Biochemist: What is the target, and where does the binder sit?

Structural biologist: It is a DUF1018 domain-containing protein, possibly just one domain of it. The site is a largely nonpolar patch formed by helices and their neighboring loops. All structures and changes in binding here are predictions, not measurements.

Biochemist: The target sequence is MQIDINSRKQLNKPENYAAFYSLLNRLPTSDRDALKESIVSQYTEGRTTSLRDMTLKEYSAAVSAMQKLVPPTYQEQLRKILRQKRSAVLHQMQLLGIDTADWDRVNAFCRDSRIAGKEFRELDCEALDTLQVKLRAIRRKRENKQQ

The starting design, a 94-residue minibinder, is DDDDEEERLEEEKEKLRQALELLARMEEEDVDEEDRREIKPQRRRHKVKFEHVDSPGQVSQVLAELYRILFKFARRRERRRRRRRRRRRRRRRR

Computed backbone of the complex, before any changes:
Amino acid sequence: MQIDINSRKQLNKPENYAAFYSLLNRLPTSDRDALKESIVSQYTEGRTTSLRDMTLKEYSAAVSAMQKLVPPTYQEQLRKILRQKRSAVLHQMQLLGIDTADWDRVNAFCRDSRIAGKEFRELDCEALDTLQVKLRAIRRKRENKQQ
Amino acid sequence: DDDDEEERLEEEKEKLRQALELLARMEEEDVDEEDRREIKPQRRRHKVKFEHVDSPGQVSQVLAELYRILFKFARRRERRRRRRRRRRRRRRRR
């Protein structure tokens, strides 16, 4: 039973290499290992082909270049948009007095066929847009009646 | 087996087409940065010929060369941007 105490912060080294591999996997290539070695060699001016031998400056420059080559995927763009629309709808529900920390309440509200007919997590972007418009209309009706 | 190799060849060619689009996009961005100054028409110097690529191995070699060019281009672009930032900082300090 041995505790590893060699986890000291190493100067000029990245904490992990996940960002590099995530980007590498998104570049169209026939041989990912050869592409990795080519990128590492280029950014270390021929010194090494090993990621672990790169300085933080060299690694950051390589990752930055790879990020500029690999635009966000359609799925990544959709997930971001979905997250934004979900947040907007939840905000409208909060303004109507729904406790959005209680998922049973949120889903029960959305299951009503006059509201969405589906649970909140099942709503796609178009359904969320439609729901947001409905929630705003409901709020306007309540405000007008109270005047 | 010949059908499998033809399918592999088409898959590899598609990867090459996608990588060529990356190069074209990067070259367009570089031209846009130079357009506001003194820009001469510039021929593309890195042409990839498809008519002699008859196997997945040949496509793989061309693809590897294309990526070498892409990252060389990205490094040159980053060096130019760093030189511009250094000049702006020196002007401010004077």
């Amino acid at each position: 039973m041995q505790i590893d105490i060699n986890s000291r912060k190493q100067l000029n080294k990245p904490e992990n290499y996940a960002a590099f591999y995530s980007l590498l996997n998104r570049l169209p290539t026939s041989d990912r290992d050869a592409l990795k070695e080519s990128i590492v060699s280029q950014y270390t001016e021929g010194r090494t082909t090993s990621l672990r031998d790169m300085t933080l400056k060299e690694y950051s420059a390589a990752v930055s270049a790879m990020q500029k080559l690999v635009p966000p995927t359609y799925q990544e763009q959709l997930r971001k948009i979905l997250r934004q629309k979900r947040s907007a709808v939840l905000h409208q529900m909060q303004l109507l007095g729904i406790d959005t920390a209680d998922w049973d309440r949120v889903n029960a509200f959305c299951r009503d066929s006059r509201i969405a007919g589906k649970e909140f997590r099942e709503l796609d972007c178009e359904a969320l847009d439609t729901l947001q418009v409905k929630l705003r209309a409901i709020r306007r009706k309540r405000e007008n009646k109270q005047q | 087996d010949d059908d499998d190799e033809e399918e592999r060849l088409e898959e590899e060619k598609e990867k090459l087409r996608q990588a060529l689009e990356l190069l074209a996009r990067m070259e367009e961005e570089d031209v846009d940065e130079e357009d506001r100054r003194e820009i001469k028409p510039q021929r593309r110097r890195h042409k990839v010929k498809f008519e002699h690529v008859d196997s997945p191995g040949q496509v793989s070699q061309v693809l590897a060369e294309l990526y070498r060019i892409l990252f060389k281009f990205a490094r040159r672009r980053e060096r130019r941007r760093r030189r511009r930032r250094r000049r702006r900082r020196r002007r401010r300090r004077r």

What happens when the binder takes the substitutions E12D and K72L?

Structural biologist: This mutant is a poorer predicted binder. The shorter D12 still touches the target's S30 but loses its hydrogen bond there. L72 only grazes the target's Q42, where K72 makes a backbone hydrogen bond. Either loss could matter.

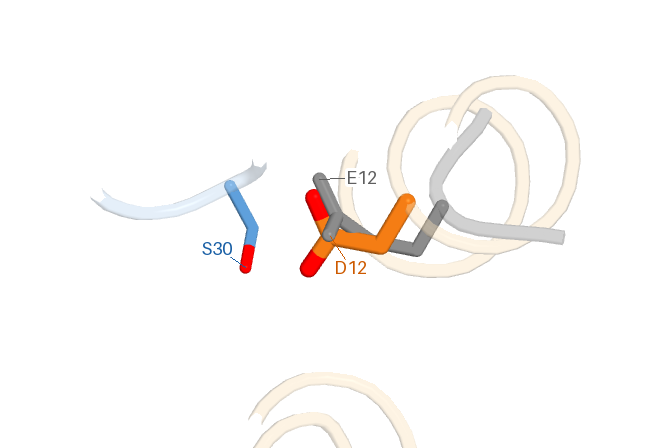
E12D beside the target's S30, with the old side chain gray, the new one orange and target residues blue. Only one of the repeated predictions is pictured each time, with dashes for its possible hydrogen bonds; the description keeps to bonds found in a majority of the models.

Biochemist: Back on the parent, what about L63E with F71A?

Structural biologist: That is far less likely to bind, by the model, and has no reliable pose. In the parent, L63 lies against the target's T29 and S30, and F71 against its I39, Y43, A65, M66 and L69. Alanine probably leaves that hydrophobic patch unfilled, though the new charge at 63 may also hurt.

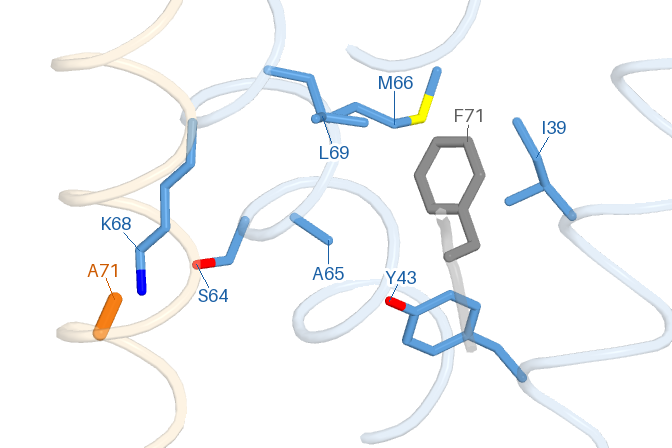
F71A, laid onto the parent's pose, near the target's I39, Y43, A65, M66 and L69.

Biochemist: And Y67H with K72R?

Structural biologist: The pair is expected to reduce affinity sharply, with no dependable placement. The parent's Y67 covers the target's L27, P28 and L35 and hydrogen-bonds to the P28 backbone. Histidine is smaller and may manage neither job, but I cannot separate its effect from that of K72R.

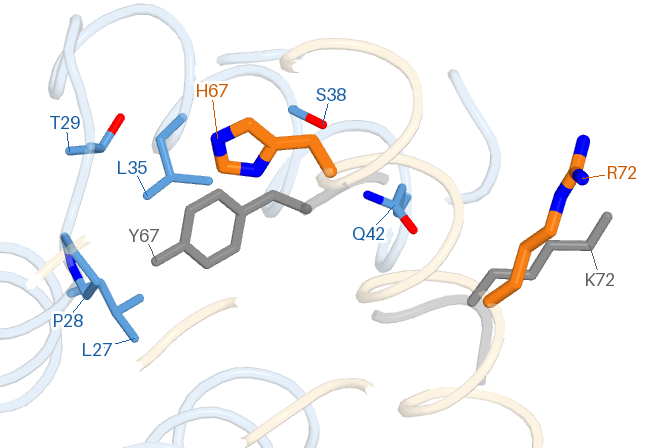
Y67H and K72R, laid onto the parent's pose, near the target's L27, P28, L35 and Q42.

Biochemist: How about R25M with K72L?

Structural biologist: It is expected to be a much weaker binder, and its pose is uncertain. R25 hydrogen-bonds to the backbone of the target's L69, which a methionine side chain cannot do. K72L may add to the damage.

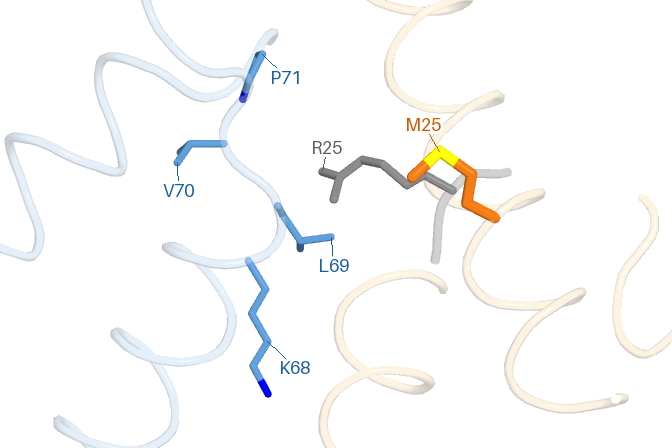
R25M near the target's K68, L69, V70 and P71.

Biochemist: What do Q18E and F71Y do?

Structural biologist: They give a far poorer predicted binder that the model cannot place with confidence. Q18 rests on the target's P28, and F71 on the hydrophobic patch. Both substitutions add polarity against mostly nonpolar surface, a plausible cost in each case.

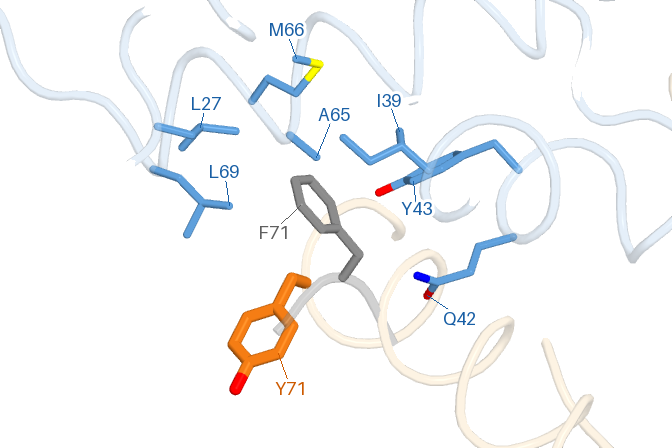
F71Y, laid onto the parent's pose, near the target's I39, Y43, M66 and L69.

Biochemist: What about L22I alone?

Structural biologist: This mutant is expected to be a stronger binder, and it becomes the parent. L22 contacts the target's P28, while I22 also reaches its L69 and P71. The two side chains are isomers, so the gain probably comes from shape, with isoleucine's branching better fitting the space between the loops.

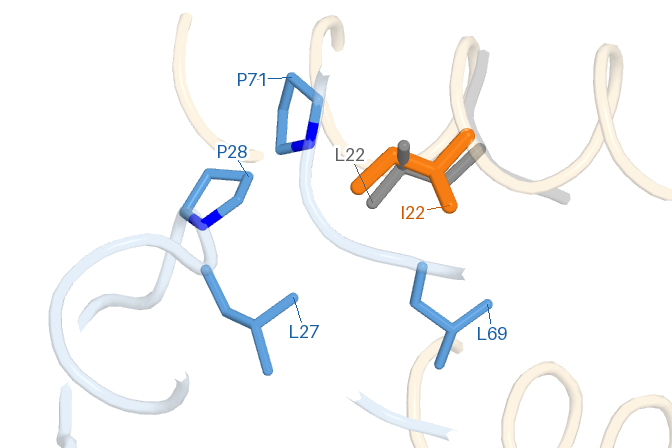
L22I among the target's L27, P28, L69 and P71.

Biochemist: And adding Q18Y and Y67V?

Structural biologist: By the model, that mutant is much less likely to bind. Y18 extends from the target's P28 to its P71, but V67 merely brushes P28 and L35, losing tyrosine's packing and hydrogen bond. The binder's L63 gains contact with P28, and its R75 bonds to the target's Q42 backbone. I suspect these gains cannot replace the ring at 67.

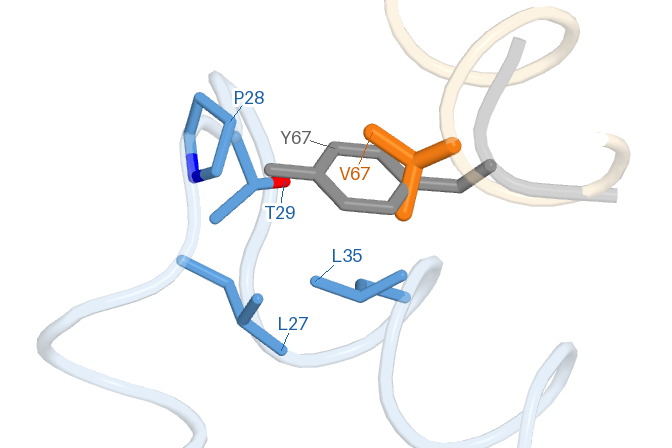
Y67V near the target's L27, P28, T29 and L35.

Biochemist: How does K15L with S60K fare?

Structural biologist: It is a better predicted binder and the new parent. K15 lies on the target's P28 and T29, hydrogen-bonding to the T29 backbone. L15 gives up that bond but extends its packing to S30. Position 60 scarcely meets S30 as either serine or lysine, so leucine is the likelier cause, though it is not isolated.

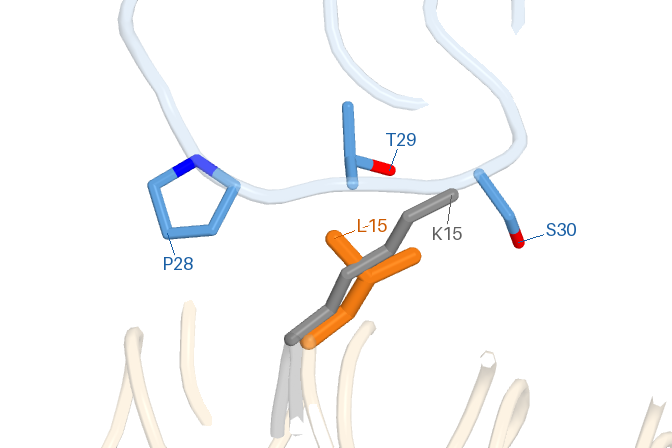
K15L beside the target's P28, T29 and S30.

Biochemist: What about R43A and E78Q?

Structural biologist: Together they are expected to enhance affinity, so both carry forward. The binder's position 43 has no lasting target contact either way. E78 forms a salt bridge with the target's K68, whereas Q78 hydrogen-bonds to its Y43 and A61 backbone. The binder's R75 shifts its hydrogen bond to the Q42 backbone, and R25 loses one to the K68 backbone. An amide can donate as well as accept hydrogen bonds, which may suit this spot, but R43A could contribute indirectly.

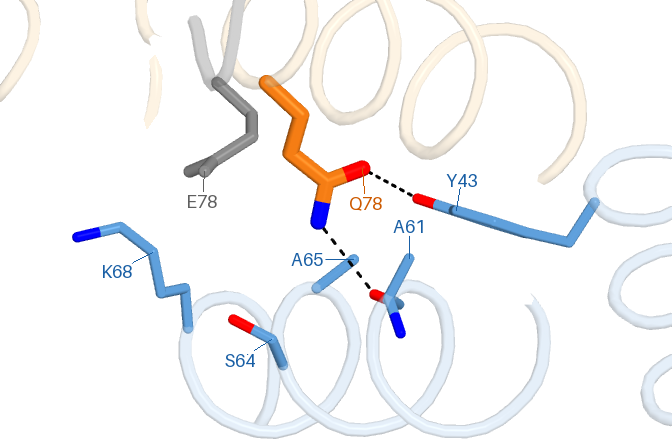
E78Q near the target's Y43, A61 and K68.

Biochemist: And E12D by itself?

Structural biologist: Predicted affinity is about unchanged, so the parent stays. D12 loses the hydrogen bond to the target's S30 and hardly touches it, suggesting the bond is dispensable. That points toward K72L in the earlier pairing, although the parent has since changed.

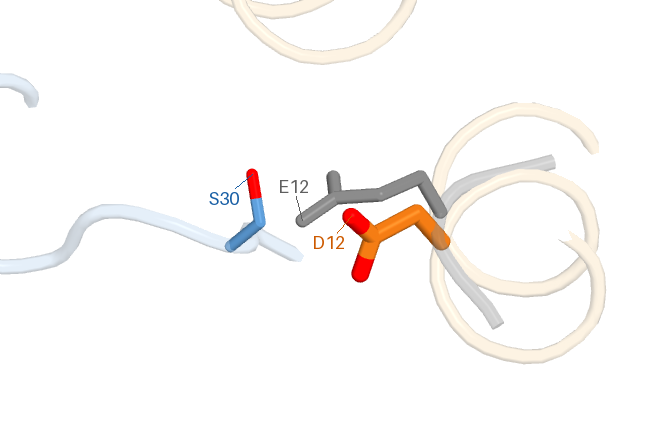
E12D next to the target's S30.

Biochemist: What comes of E6R with A74Q?

Structural biologist: The mutant is about as likely to bind as the parent, by the model, and is not kept. Position 6 stays clear of the target. A74 skims the target's Y43 and A65, while Q74 sits against its A65 and L69, but the added contact brings no evident benefit.

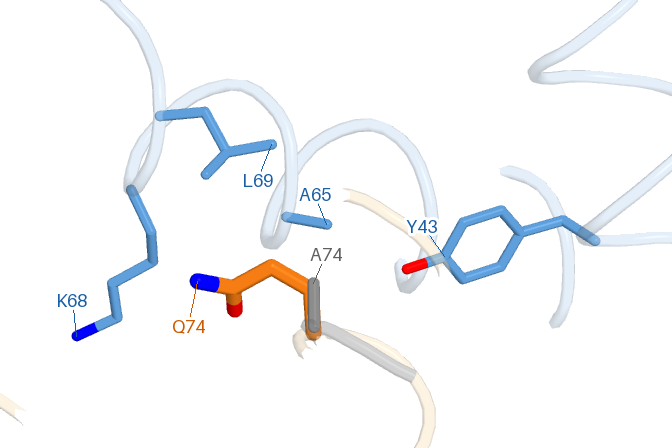
A74Q near the target's Y43, A65 and L69.

Biochemist: How about I22V and R75H?

Structural biologist: Those are expected to reduce affinity. The smaller V22 keeps the target's L69 but loses P28 and P71. H75 keeps the target's Y43 but loses arginine's packing and hydrogen bond at Q42, and the binder's Q78 no longer bonds to Y43. New contacts from the binder's R68, F71 and A74 apparently do not compensate. Both positions may need the longer reach.

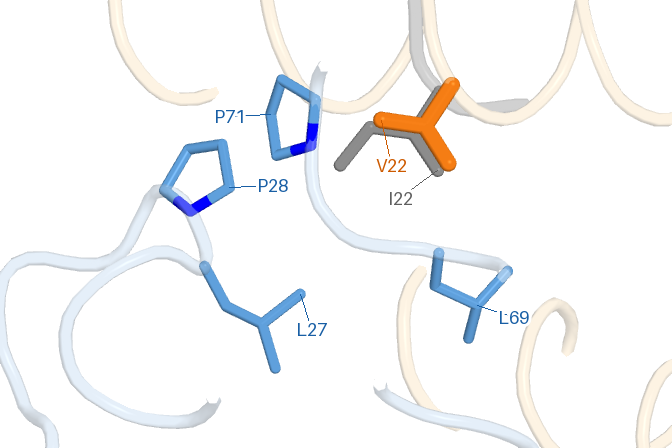
I22V among the target's L27, P28, L69 and P71.

Biochemist: And E11Q with R94Q?

Structural biologist: That is an equally good predicted binder, near enough, and the parent stands. Neither position holds a contact with the target before or after, which fits the lack of effect.

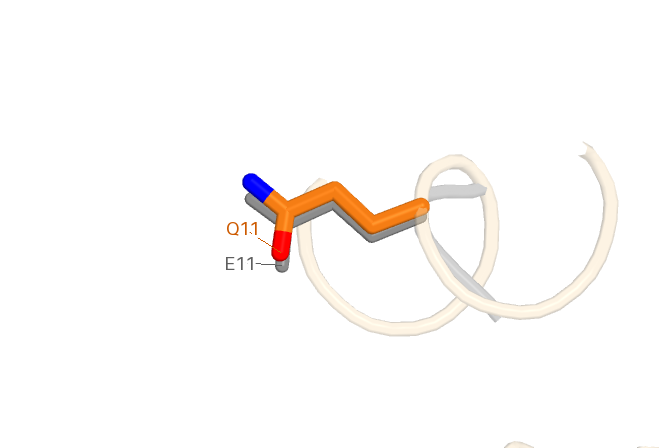
E11Q, with no target residue close enough to be drawn.

Biochemist: What does F71Y do on its own?

Structural biologist: The mutant is expected to be a weaker binder. Y71 touches the same target residues as F71, and the binder's R25 even regains its bond to the target's K68 backbone, so the contacts alone do not explain the drop. My inference is that the hydroxyl is costly to bury in this hydrophobic patch.

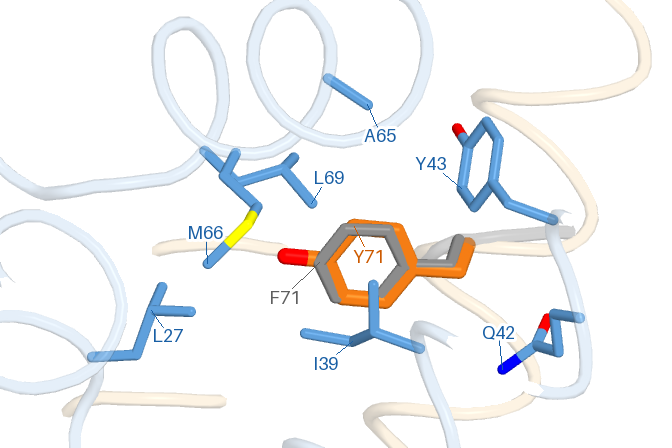
F71Y near the target's I39, Y43, A65, M66 and L69.

Biochemist: What about L15R with Y67K?

Structural biologist: It is a much poorer predicted binder, without a trustworthy pose. The parent's L15 and Y67 both lie against the target's loop around P28, and both become flexible and charged. The starting design accommodates lysine at 15, so losing Y67 looks the larger problem.

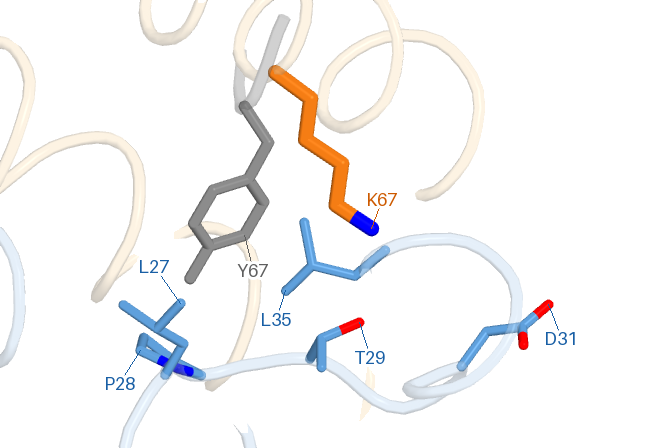
Y67K, laid onto the parent's pose, near the target's L27, P28 and L35.

Biochemist: And I22R with F71Y?

Structural biologist: Binding is far less likely, by the model, and no convincing pose emerges. F71Y alone costs less and keeps its pose, so I22R probably adds to the loss by putting a charge where isoleucine meets the target's P28, L69 and P71.

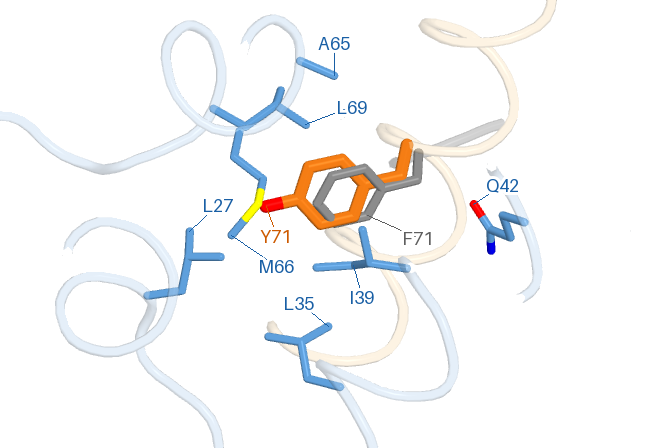
F71Y near the target's L35, I39, M66 and L69.

Biochemist: Which design is best overall?

Structural biologist: The one carrying K15L, L22I, R43A, S60K and E78Q. It is expected to be a much stronger binder than the start, and its interface is confidently modelled. Its sequence is DDDDEEERLEEEKELLRQALEILARMEEEDVDEEDRREIKPQARRHKVKFEHVDSPGQVKQVLAELYRILFKFARRRQRRRRRRRRRRRRRRRR

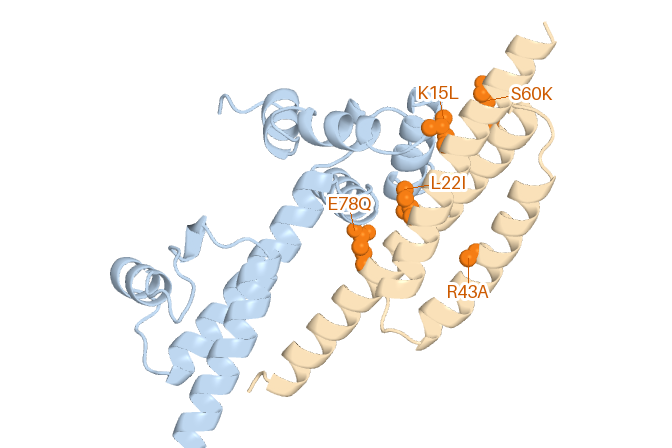
The final complex, with the target pale blue, the binder pale orange and side chains that differ from the start as orange spheres.

Biochemist: So what does this target want from a binder?

Structural biologist: The predictions favor an aromatic core on the binder's third helix. That means phenylalanine at 71 against the target's I39, Y43, A65, M66 and L69, and tyrosine at 67 to cover its L27, P28 and L35 and bond to the P28 backbone. On the first helix, they favor isoleucine at 22, bridging the target's loops, and probably leucine at 15.

Around that core, they favor hydrogen-bonding side chains: arginine at 25 for the target's L69 and V70 backbone, arginine at 75 for its Q42, and glutamine at 78 for its Y43 and A61. These preferences, like that for keeping the binder's K72, rest on paired substitutions and are less certain. Binder positions 6, 11, 12, 74 and 94 appear tolerant of the changes tried. The model argues against shrinking either aromatic residue, adding a hydroxyl at 71, or putting charge at 22 or 67.